The target was the bacterial ribosomal silencing factor RsfS.

Target sequence: MNVEEKAKRCAELAGDYKAEQIVLLNVQGLCSYADYFVICSGRSTRQVQGIADHIEQEMKKHGIRPLGVEGLREGHWVLMDYDDVIVHIFYEPIREIYDLEGLWIDAKTEYLSTVQG

Starting nanobody, numbered sequentially along the chain: EVQLVESGGGLVQPGGSLRLSCAASGFVFRIATLSWVRQAPGKGLEWVATINHDGSKIDYVDSVQGRFTISRDNAKKSLYLQMNSLRAEDTAVYYCAREPPFGPSSSGAFDKRGQGTLVTVSS

This is the structural model for those sequences.
Amino acid sequence: MNVEEKAKRCAELAGDYKAEQIVLLNVQGLCSYADYFVICSGRSTRQVQGIADHIEQEMKKHGIRPLGVEGLREGHWVLMDYDDVIVHIFYEPIREIYDLEGLWIDAKTEYLSTVQG
Amino acid sequence: EVQLVESGGGLVQPGGSLRLSCAASGFVFRIATLSWVRQAPGKGLEWVATINHDGSKIDYVDSVQGRFTISRDNAKKSLYLQMNSLRAEDTAVYYCAREPPFGPSSSGAFDKRGQGTLVTVSS
């Protein structure tokens, strides 16, 4: 699975668990630790935790495990390190505070709606 | 839970050296921007040095430039501060600190800090 396919798979899995405002940032050449960011929101801290767990469980079925996960216990901002793909799952009010997409303004951005299927 | 545990402090004579260590757990270390900050007795916090995730960007406060070296080992999830040519003014509690995992530039804000290790520089 190439890096773009891995990033899109994480985004689709977030959508399966009803994540909102799913954004794919291509940070190749802009970020030295990753090629893609997947950014999304949950409406509650419990939903944020659920999105993270869903992604981890489904990616595990493909033999892909994160190098690290942080913030899962609180569900305010979960970061999942998939090496060349970083997944950011925000509790909705926390996302507005940090405006992570705005910090990466030069990145090629793809906005995803809920995936049909 | 995020943990940052500093060690390596102690009593040292002026001109001497110490190496501080910070053991980290509970967060994604390999992408984190990390800093040393210090607090002299009765004073506020002073930023000392910052290192980005792979060590390619390093900054120091002017007063320690050329004497202190910040480094990290991502495999061991550890941050270090080599302090040479120590002076009485370096006496402080030294803290390991993390910035939130943000954009392409350091923000200078810290969201996590350890309990500190005391460095005393005295004759």

All structures and binding outcomes here were predicted, with no affinity measurements behind them.

The change p.Gly103Tyr, in the binder's CDR3, weakened predicted binding. Glycine had only grazed target Leu103 and Trp104, whereas tyrosine packed against that leucine. Binder Phe102 also gained contact with target Leu100, but binder Val28 lost its packing on target Glu70. These contacts did not clearly explain the decline.

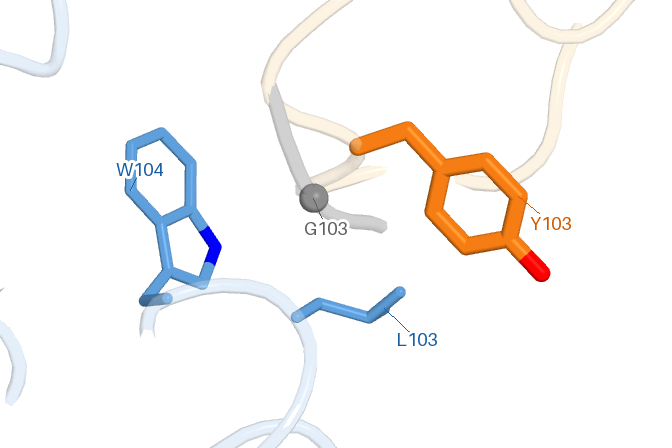
The p.Gly103Tyr site, with the old residue in gray, the new one in orange, and target Leu103 and Trp104 in blue. These views use one predicted model apiece and draw its polar contacts as dashes; only those that persist from model to model count as bonds in the text.

In CDR1, p.Arg30Lys had a strongly negative predicted effect. Arginine had formed a salt bridge with target Asp81, lain against Leu67 and hydrogen-bonded to the backbones of Tyr33 and Asp83. The mutant could not be placed reliably. Since lysine kept the charge, the site probably depended on arginine's reach and its broad, hydrogen-bonding guanidinium group.

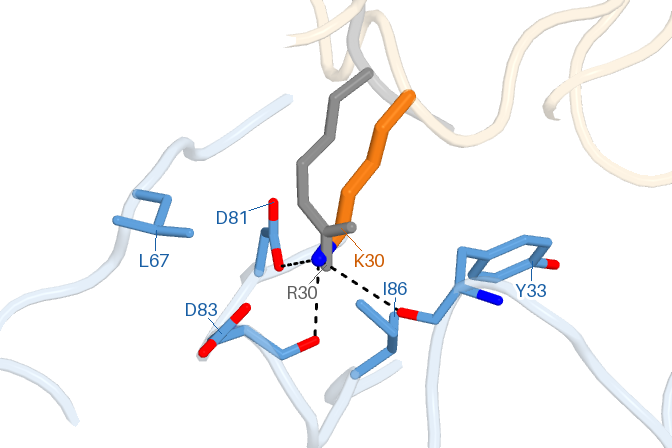
The p.Arg30Lys site with target Tyr33, Leu67, Asp81 and Asp83.

The CDR3 mutant p.Pro104Asn was less likely to bind, by the model. Proline had rested on target Trp104, and with asparagine no dependable pose emerged. Losing either the nonpolar ring contact or proline's restraint on the loop could have been responsible.

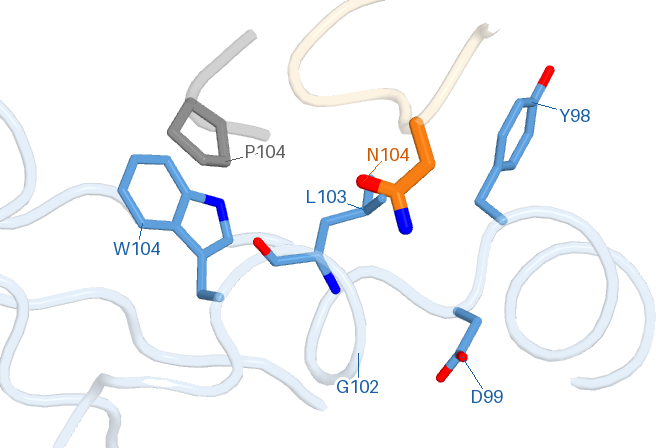
The p.Pro104Asn mutant laid onto the parent's pose, near target Tyr98, Leu103 and Trp104.

With p.Val28Lys in CDR1, predicted binding was much weaker. Valine had nestled against target Gly68, Val69, Glu70, Leu79 and Asp81, with a backbone hydrogen bond to Glu70. The mutant's placement was uncertain. Despite the nearby acids, this site apparently suited a compact nonpolar group better than a long cation.

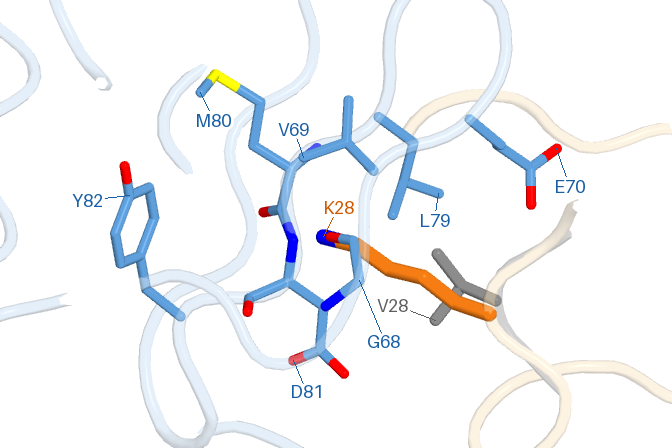
The p.Val28Lys mutant overlaid on the parent's pose, beside target Val69, Glu70, Leu79 and Asp81.

Next door, p.Phe27Leu strengthened predicted binding. Phenylalanine had packed against target Glu70, which leucine scarcely reached. However, binder Pro101 gained a backbone hydrogen bond to target Tyr33, and binder Phe102 met target Leu100. A smaller CDR1 side chain may have let CDR3 settle better. This mutant became the parent.

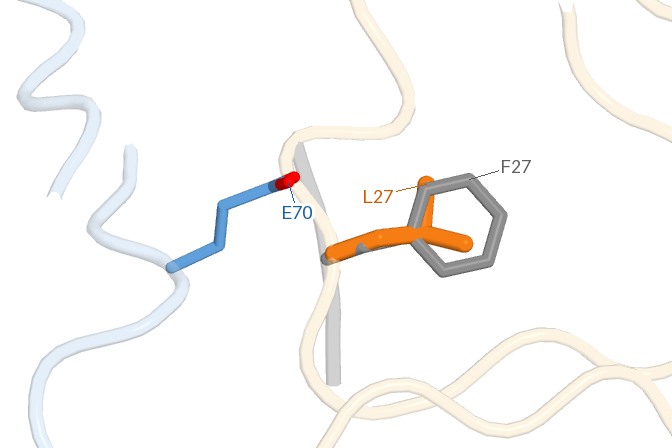
The p.Phe27Leu site beside target Glu70.

The model rated p.Arg30Met far less likely to bind than this new parent. Arginine had retained its salt bridge to target Asp81 and its hydrogen bond to the Asp83 backbone. Methionine offered length but could supply neither interaction, which plausibly explained the lack of a reliable pose.

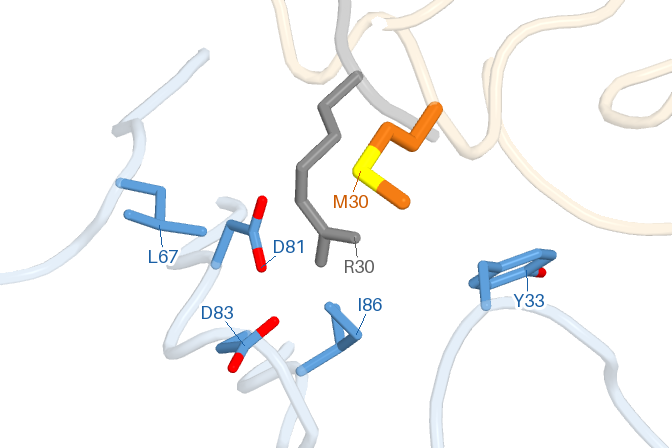
The p.Arg30Met site among target Leu67, Asp81 and Asp83.

For p.Val28Asp, the predicted effect was sharply negative. No trustworthy arrangement replaced valine's fit against target Gly68, Val69 and Leu79. A carboxylate here would probably have been costly to bury and repelled by target Glu70 and Asp81.

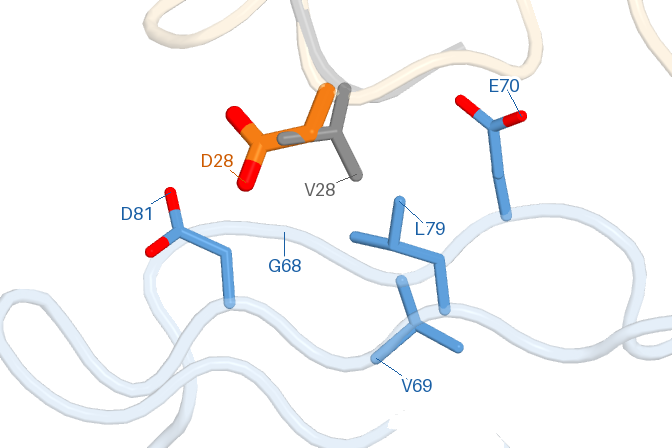
The p.Val28Asp mutant laid onto the parent's pose, with target Glu70, Leu79 and Asp81.

At the same position, p.Val28Tyr greatly weakened predicted binding. Tyrosine kept the backbone hydrogen bond to target Glu70, reached Leu67 and hydrogen-bonded to Asp81, but gave up valine's packing on Val69 and Leu79. The close nonpolar fit seemed to matter more than an added hydrogen bond.

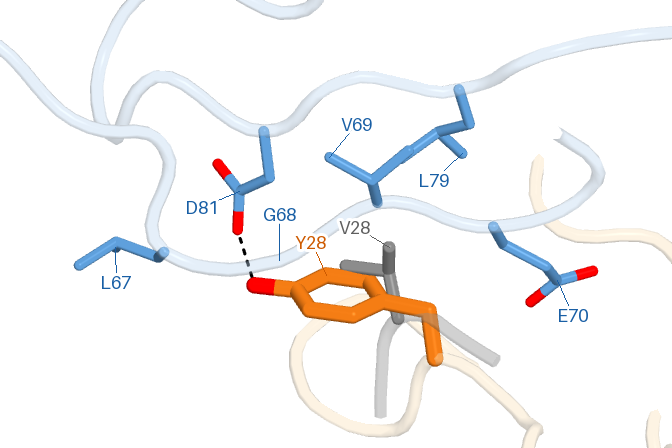
The p.Val28Tyr site with target Leu67, Val69, Glu70, Leu79 and Asp81.

The p.Arg30Phe mutant was much less likely to bind, by the model, and its position on the target was unresolved. An aromatic ring might have replaced arginine's packing on target Leu67, but not its bonds to Asp81 and the Asp83 backbone. Those polar interactions again appeared central.

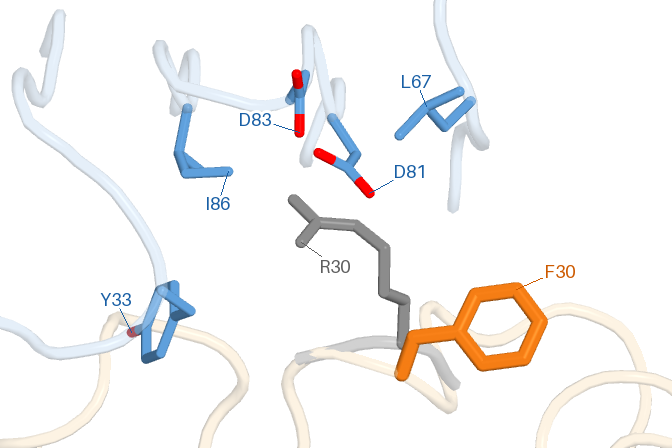
The p.Arg30Phe mutant overlaid on the parent's pose, near target Leu67, Asp81 and Asp83.

At the base of CDR3, p.Arg98His had a negative predicted effect. Arginine's salt bridge with target Glu70 gave way to marginal contact from the shorter, mostly neutral histidine. Binder Pro100 gained packing on target Trp77, while binder His53 lost packing on target Ser32. The missing salt bridge was the likeliest cause.

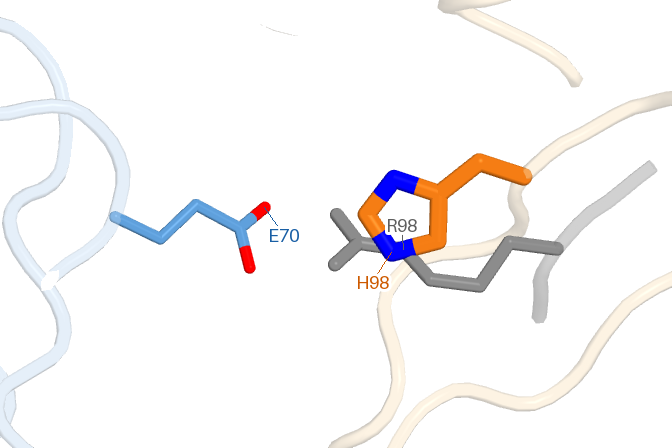
The p.Arg98His site beside target Glu70.

Together, p.Leu27Tyr, p.Phe102Gln and p.Pro104Gly made predicted binding far weaker. Binder position 27 still only brushed target Glu70. Phenylalanine had packed against target Trp77, His88, Tyr98, Leu100 and Leu103, with a backbone hydrogen bond to Trp104, and proline had covered target Leu103 and Trp104. Glutamine and glycine made only glancing contacts, and binder Arg30 lost its packing on target Leu67. Uncovering the hydrophobic patch probably hurt, though no change was isolated.

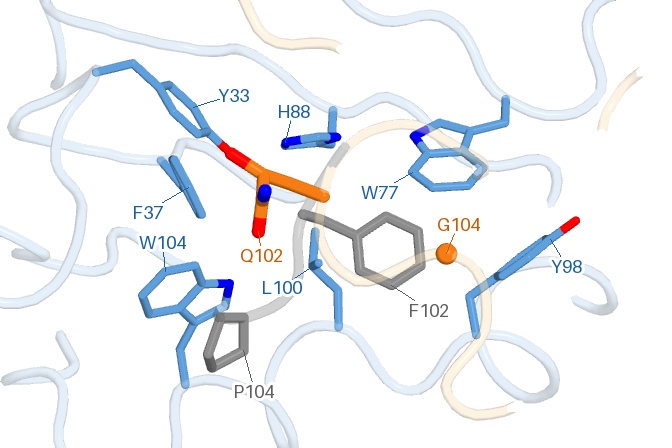
The p.Phe102Gln and p.Pro104Gly sites with target Trp77, His88, Tyr98, Leu100 and Trp104.

The CDR3 change p.Phe102Ile had a positive predicted effect. Isoleucine preserved phenylalanine's packing partners and the backbone hydrogen bond to target Trp104, while binder Pro100 gained packing on target Trp77 and Tyr98. A smaller, branched hydrophobe may have let the loop sit closer. The change joined p.Phe27Leu in the parent.

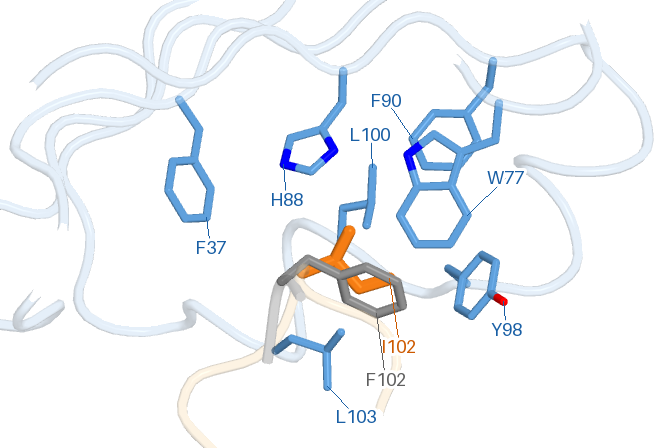
The p.Phe102Ile site among target Trp77, His88, Tyr98, Leu100 and Leu103.

Predicted binding became much weaker with p.Asp111Met, near the end of CDR3. Aspartate had skimmed target Trp77 and Tyr98, whereas methionine made no persistent contact. Target Glu70 gained packing from binder Val2 and Leu27 but lost it from Val28. Binder Arg30 left target Leu67, and binder His53 traded packing on target Ser32 for a hydrogen bond. These scattered shifts suggested that aspartate had supported the binder's loop arrangement.

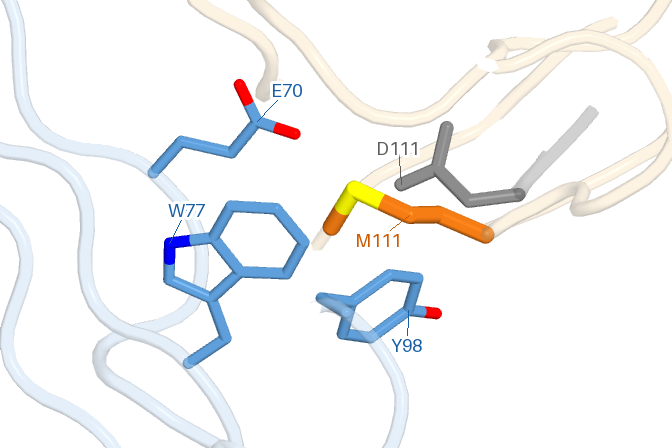
The p.Asp111Met site with target Glu70, Trp77 and Tyr98.

A mutant combining p.Val28Met, p.Arg30Met and p.Pro100Trp was far less likely to bind, by the model. It altered the valine against target Leu79, the arginine paired with target Asp81 and the proline on target Trp77 and Tyr98, and yielded no credible pose. Because p.Arg30Met alone had been very damaging, little could be inferred about the other changes.

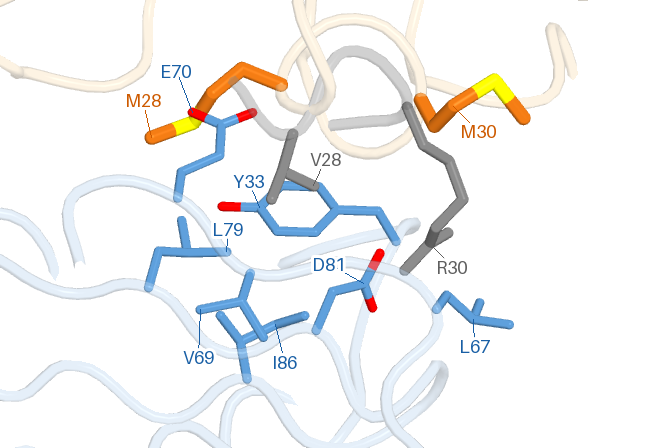
The p.Val28Met and p.Arg30Met sites with target Leu67, Glu70, Leu79 and Asp81.

On its own, p.Pro100Phe weakened predicted binding. Like proline, phenylalanine lay against target Trp77 and Tyr98, but binder Val28, Pro101 and Ile102 lost packing on target Glu70, Leu79 and Trp77, respectively. Gains elsewhere, including hydrogen bonds to target Ser32 and the Tyr33 backbone, did not compensate. The larger ring may have displaced its CDR3 neighbors.

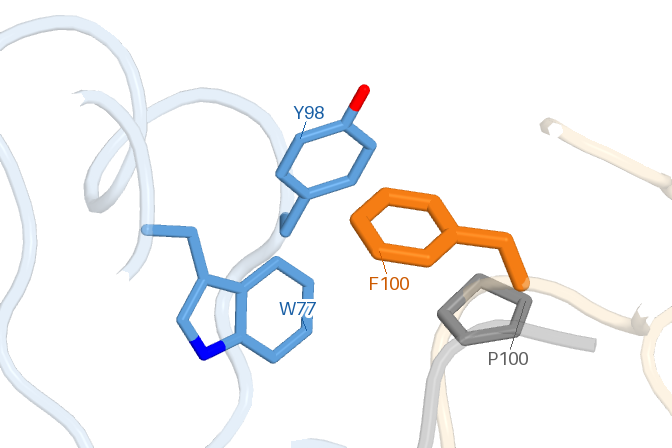
The p.Pro100Phe site beside target Trp77 and Tyr98.

The change p.Gly103Asp left predicted binding essentially unchanged. Glycine had lightly touched target Tyr33, Leu103 and Trp104, and aspartate merely grazed the leucine. The position apparently tolerated a charge without profiting from it, and the parent was retained.

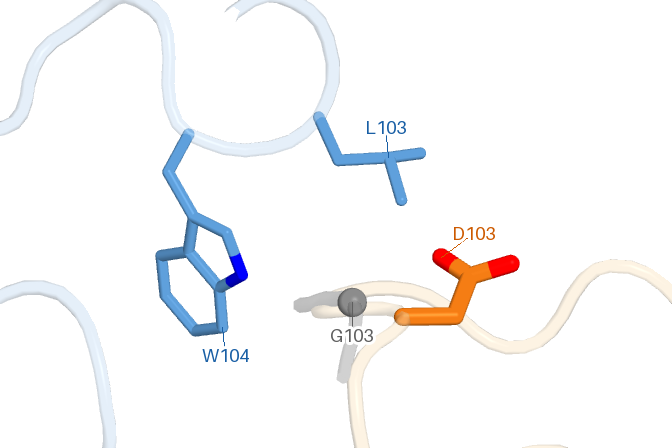
The p.Gly103Asp site near target Leu103 and Trp104.

Combining p.His53Phe, p.Gly103Leu and p.Ser106Gly gave stronger predicted binding. In CDR2, phenylalanine packed against target Ser32 and Tyr33, as histidine had. The new leucine reached target Tyr98 and Leu103, while binder position 106 had no lasting contact before or after. Binder Ile102 gained target Phe37, Ile39 and Phe90 but lost target Leu103, and binder Pro100 lost target Tyr98. Deeper hydrophobic packing was a plausible explanation, although no single change could be credited. All three were carried forward.

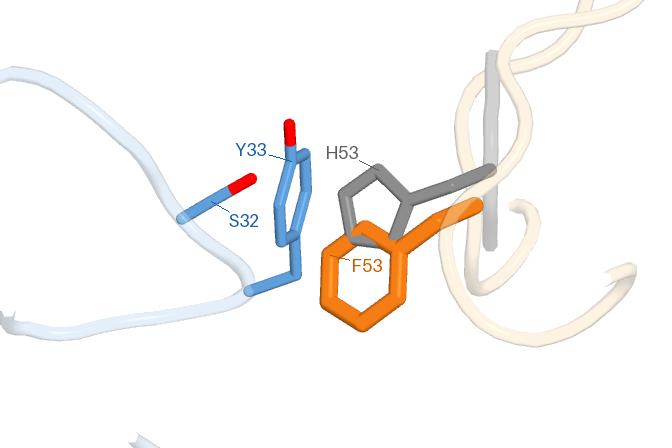
The p.His53Phe site beside target Ser32 and Tyr33.

The predicted effect of p.Val28Asn, p.Pro100Ile and p.Asp111Met together was strongly negative. Asparagine kept the backbone hydrogen bond to target Glu70 and added a hydrogen bond to Asp81, but lost valine's packing on Gly68, Val69 and Glu70. Isoleucine added target Tyr98 to proline's Trp77 contact, and methionine pressed on Trp77, which aspartate had only skimmed. Binder Glu1 lost its salt bridge to target Arg73, and binder Ile102 and Leu103 both lost target Tyr98. The blame could not be apportioned, though p.Asp111Met had already been harmful alone.

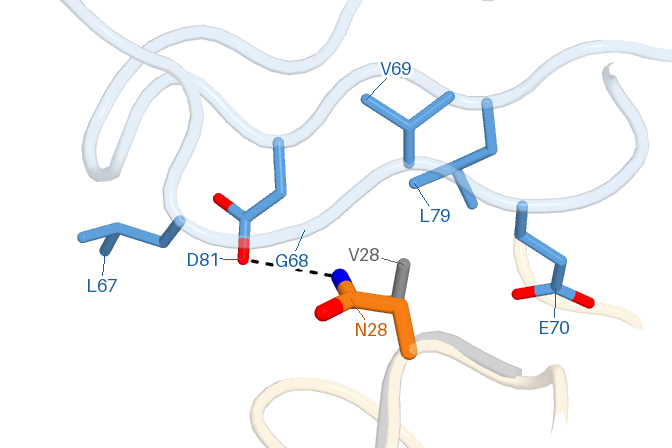
The p.Val28Asn site with target Gly68, Val69, Glu70, Leu79 and Asp81.

The best design therefore carried p.Phe27Leu, p.His53Phe, p.Phe102Ile, p.Gly103Leu and p.Ser106Gly. Its predicted binding was far stronger than that of the starting nanobody, and its interface was modelled with confidence.

Final sequence: EVQLVESGGGLVQPGGSLRLSCAASGLVFRIATLSWVRQAPGKGLEWVATINFDGSKIDYVDSVQGRFTISRDNAKKSLYLQMNSLRAEDTAVYYCAREPPILPSGSGAFDKRGQGTLVTVSS

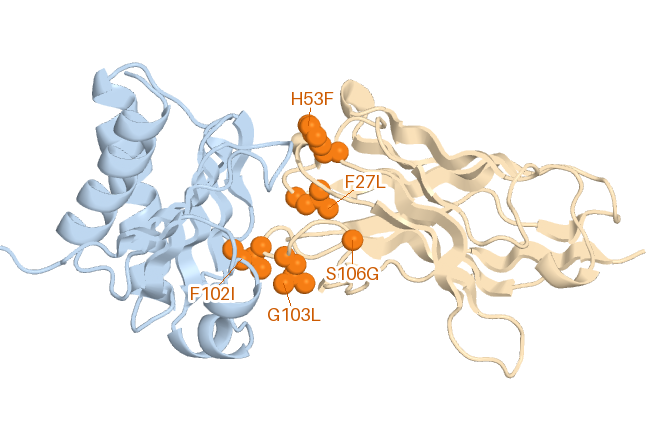
The final complex, with RsfS in pale blue, the nanobody in pale orange and the side chains that differ from the start as orange spheres.

Overall, the predictions favored a binder that gripped RsfS through both CDR1 and CDR3. In CDR1, they called for compact, nonpolar Val28 against target Val69 and Leu79, and for Arg30 to engage target Asp81 and the Asp83 backbone. Leucine was preferred to phenylalanine at binder position 27. In CDR3, they favored Arg98 opposite target Glu70, prolines at 100 and 104 against target Trp77 and Trp104, and branched, hydrophobic Ile102 in the pocket lined by target Phe37, Ile39, Trp77 and Phe90. Binder Phe53 and Leu103 suited the neighboring surfaces, though they were tested only as part of a group.

The predictions argued against charge or bulk at binder position 28, every tested substitute for Arg30 including lysine, aromatic rings at 100 or 103, and stripping nonpolar side chains from the CDR3 tip. They also favored keeping binder Asp111, even though it hardly touched the target.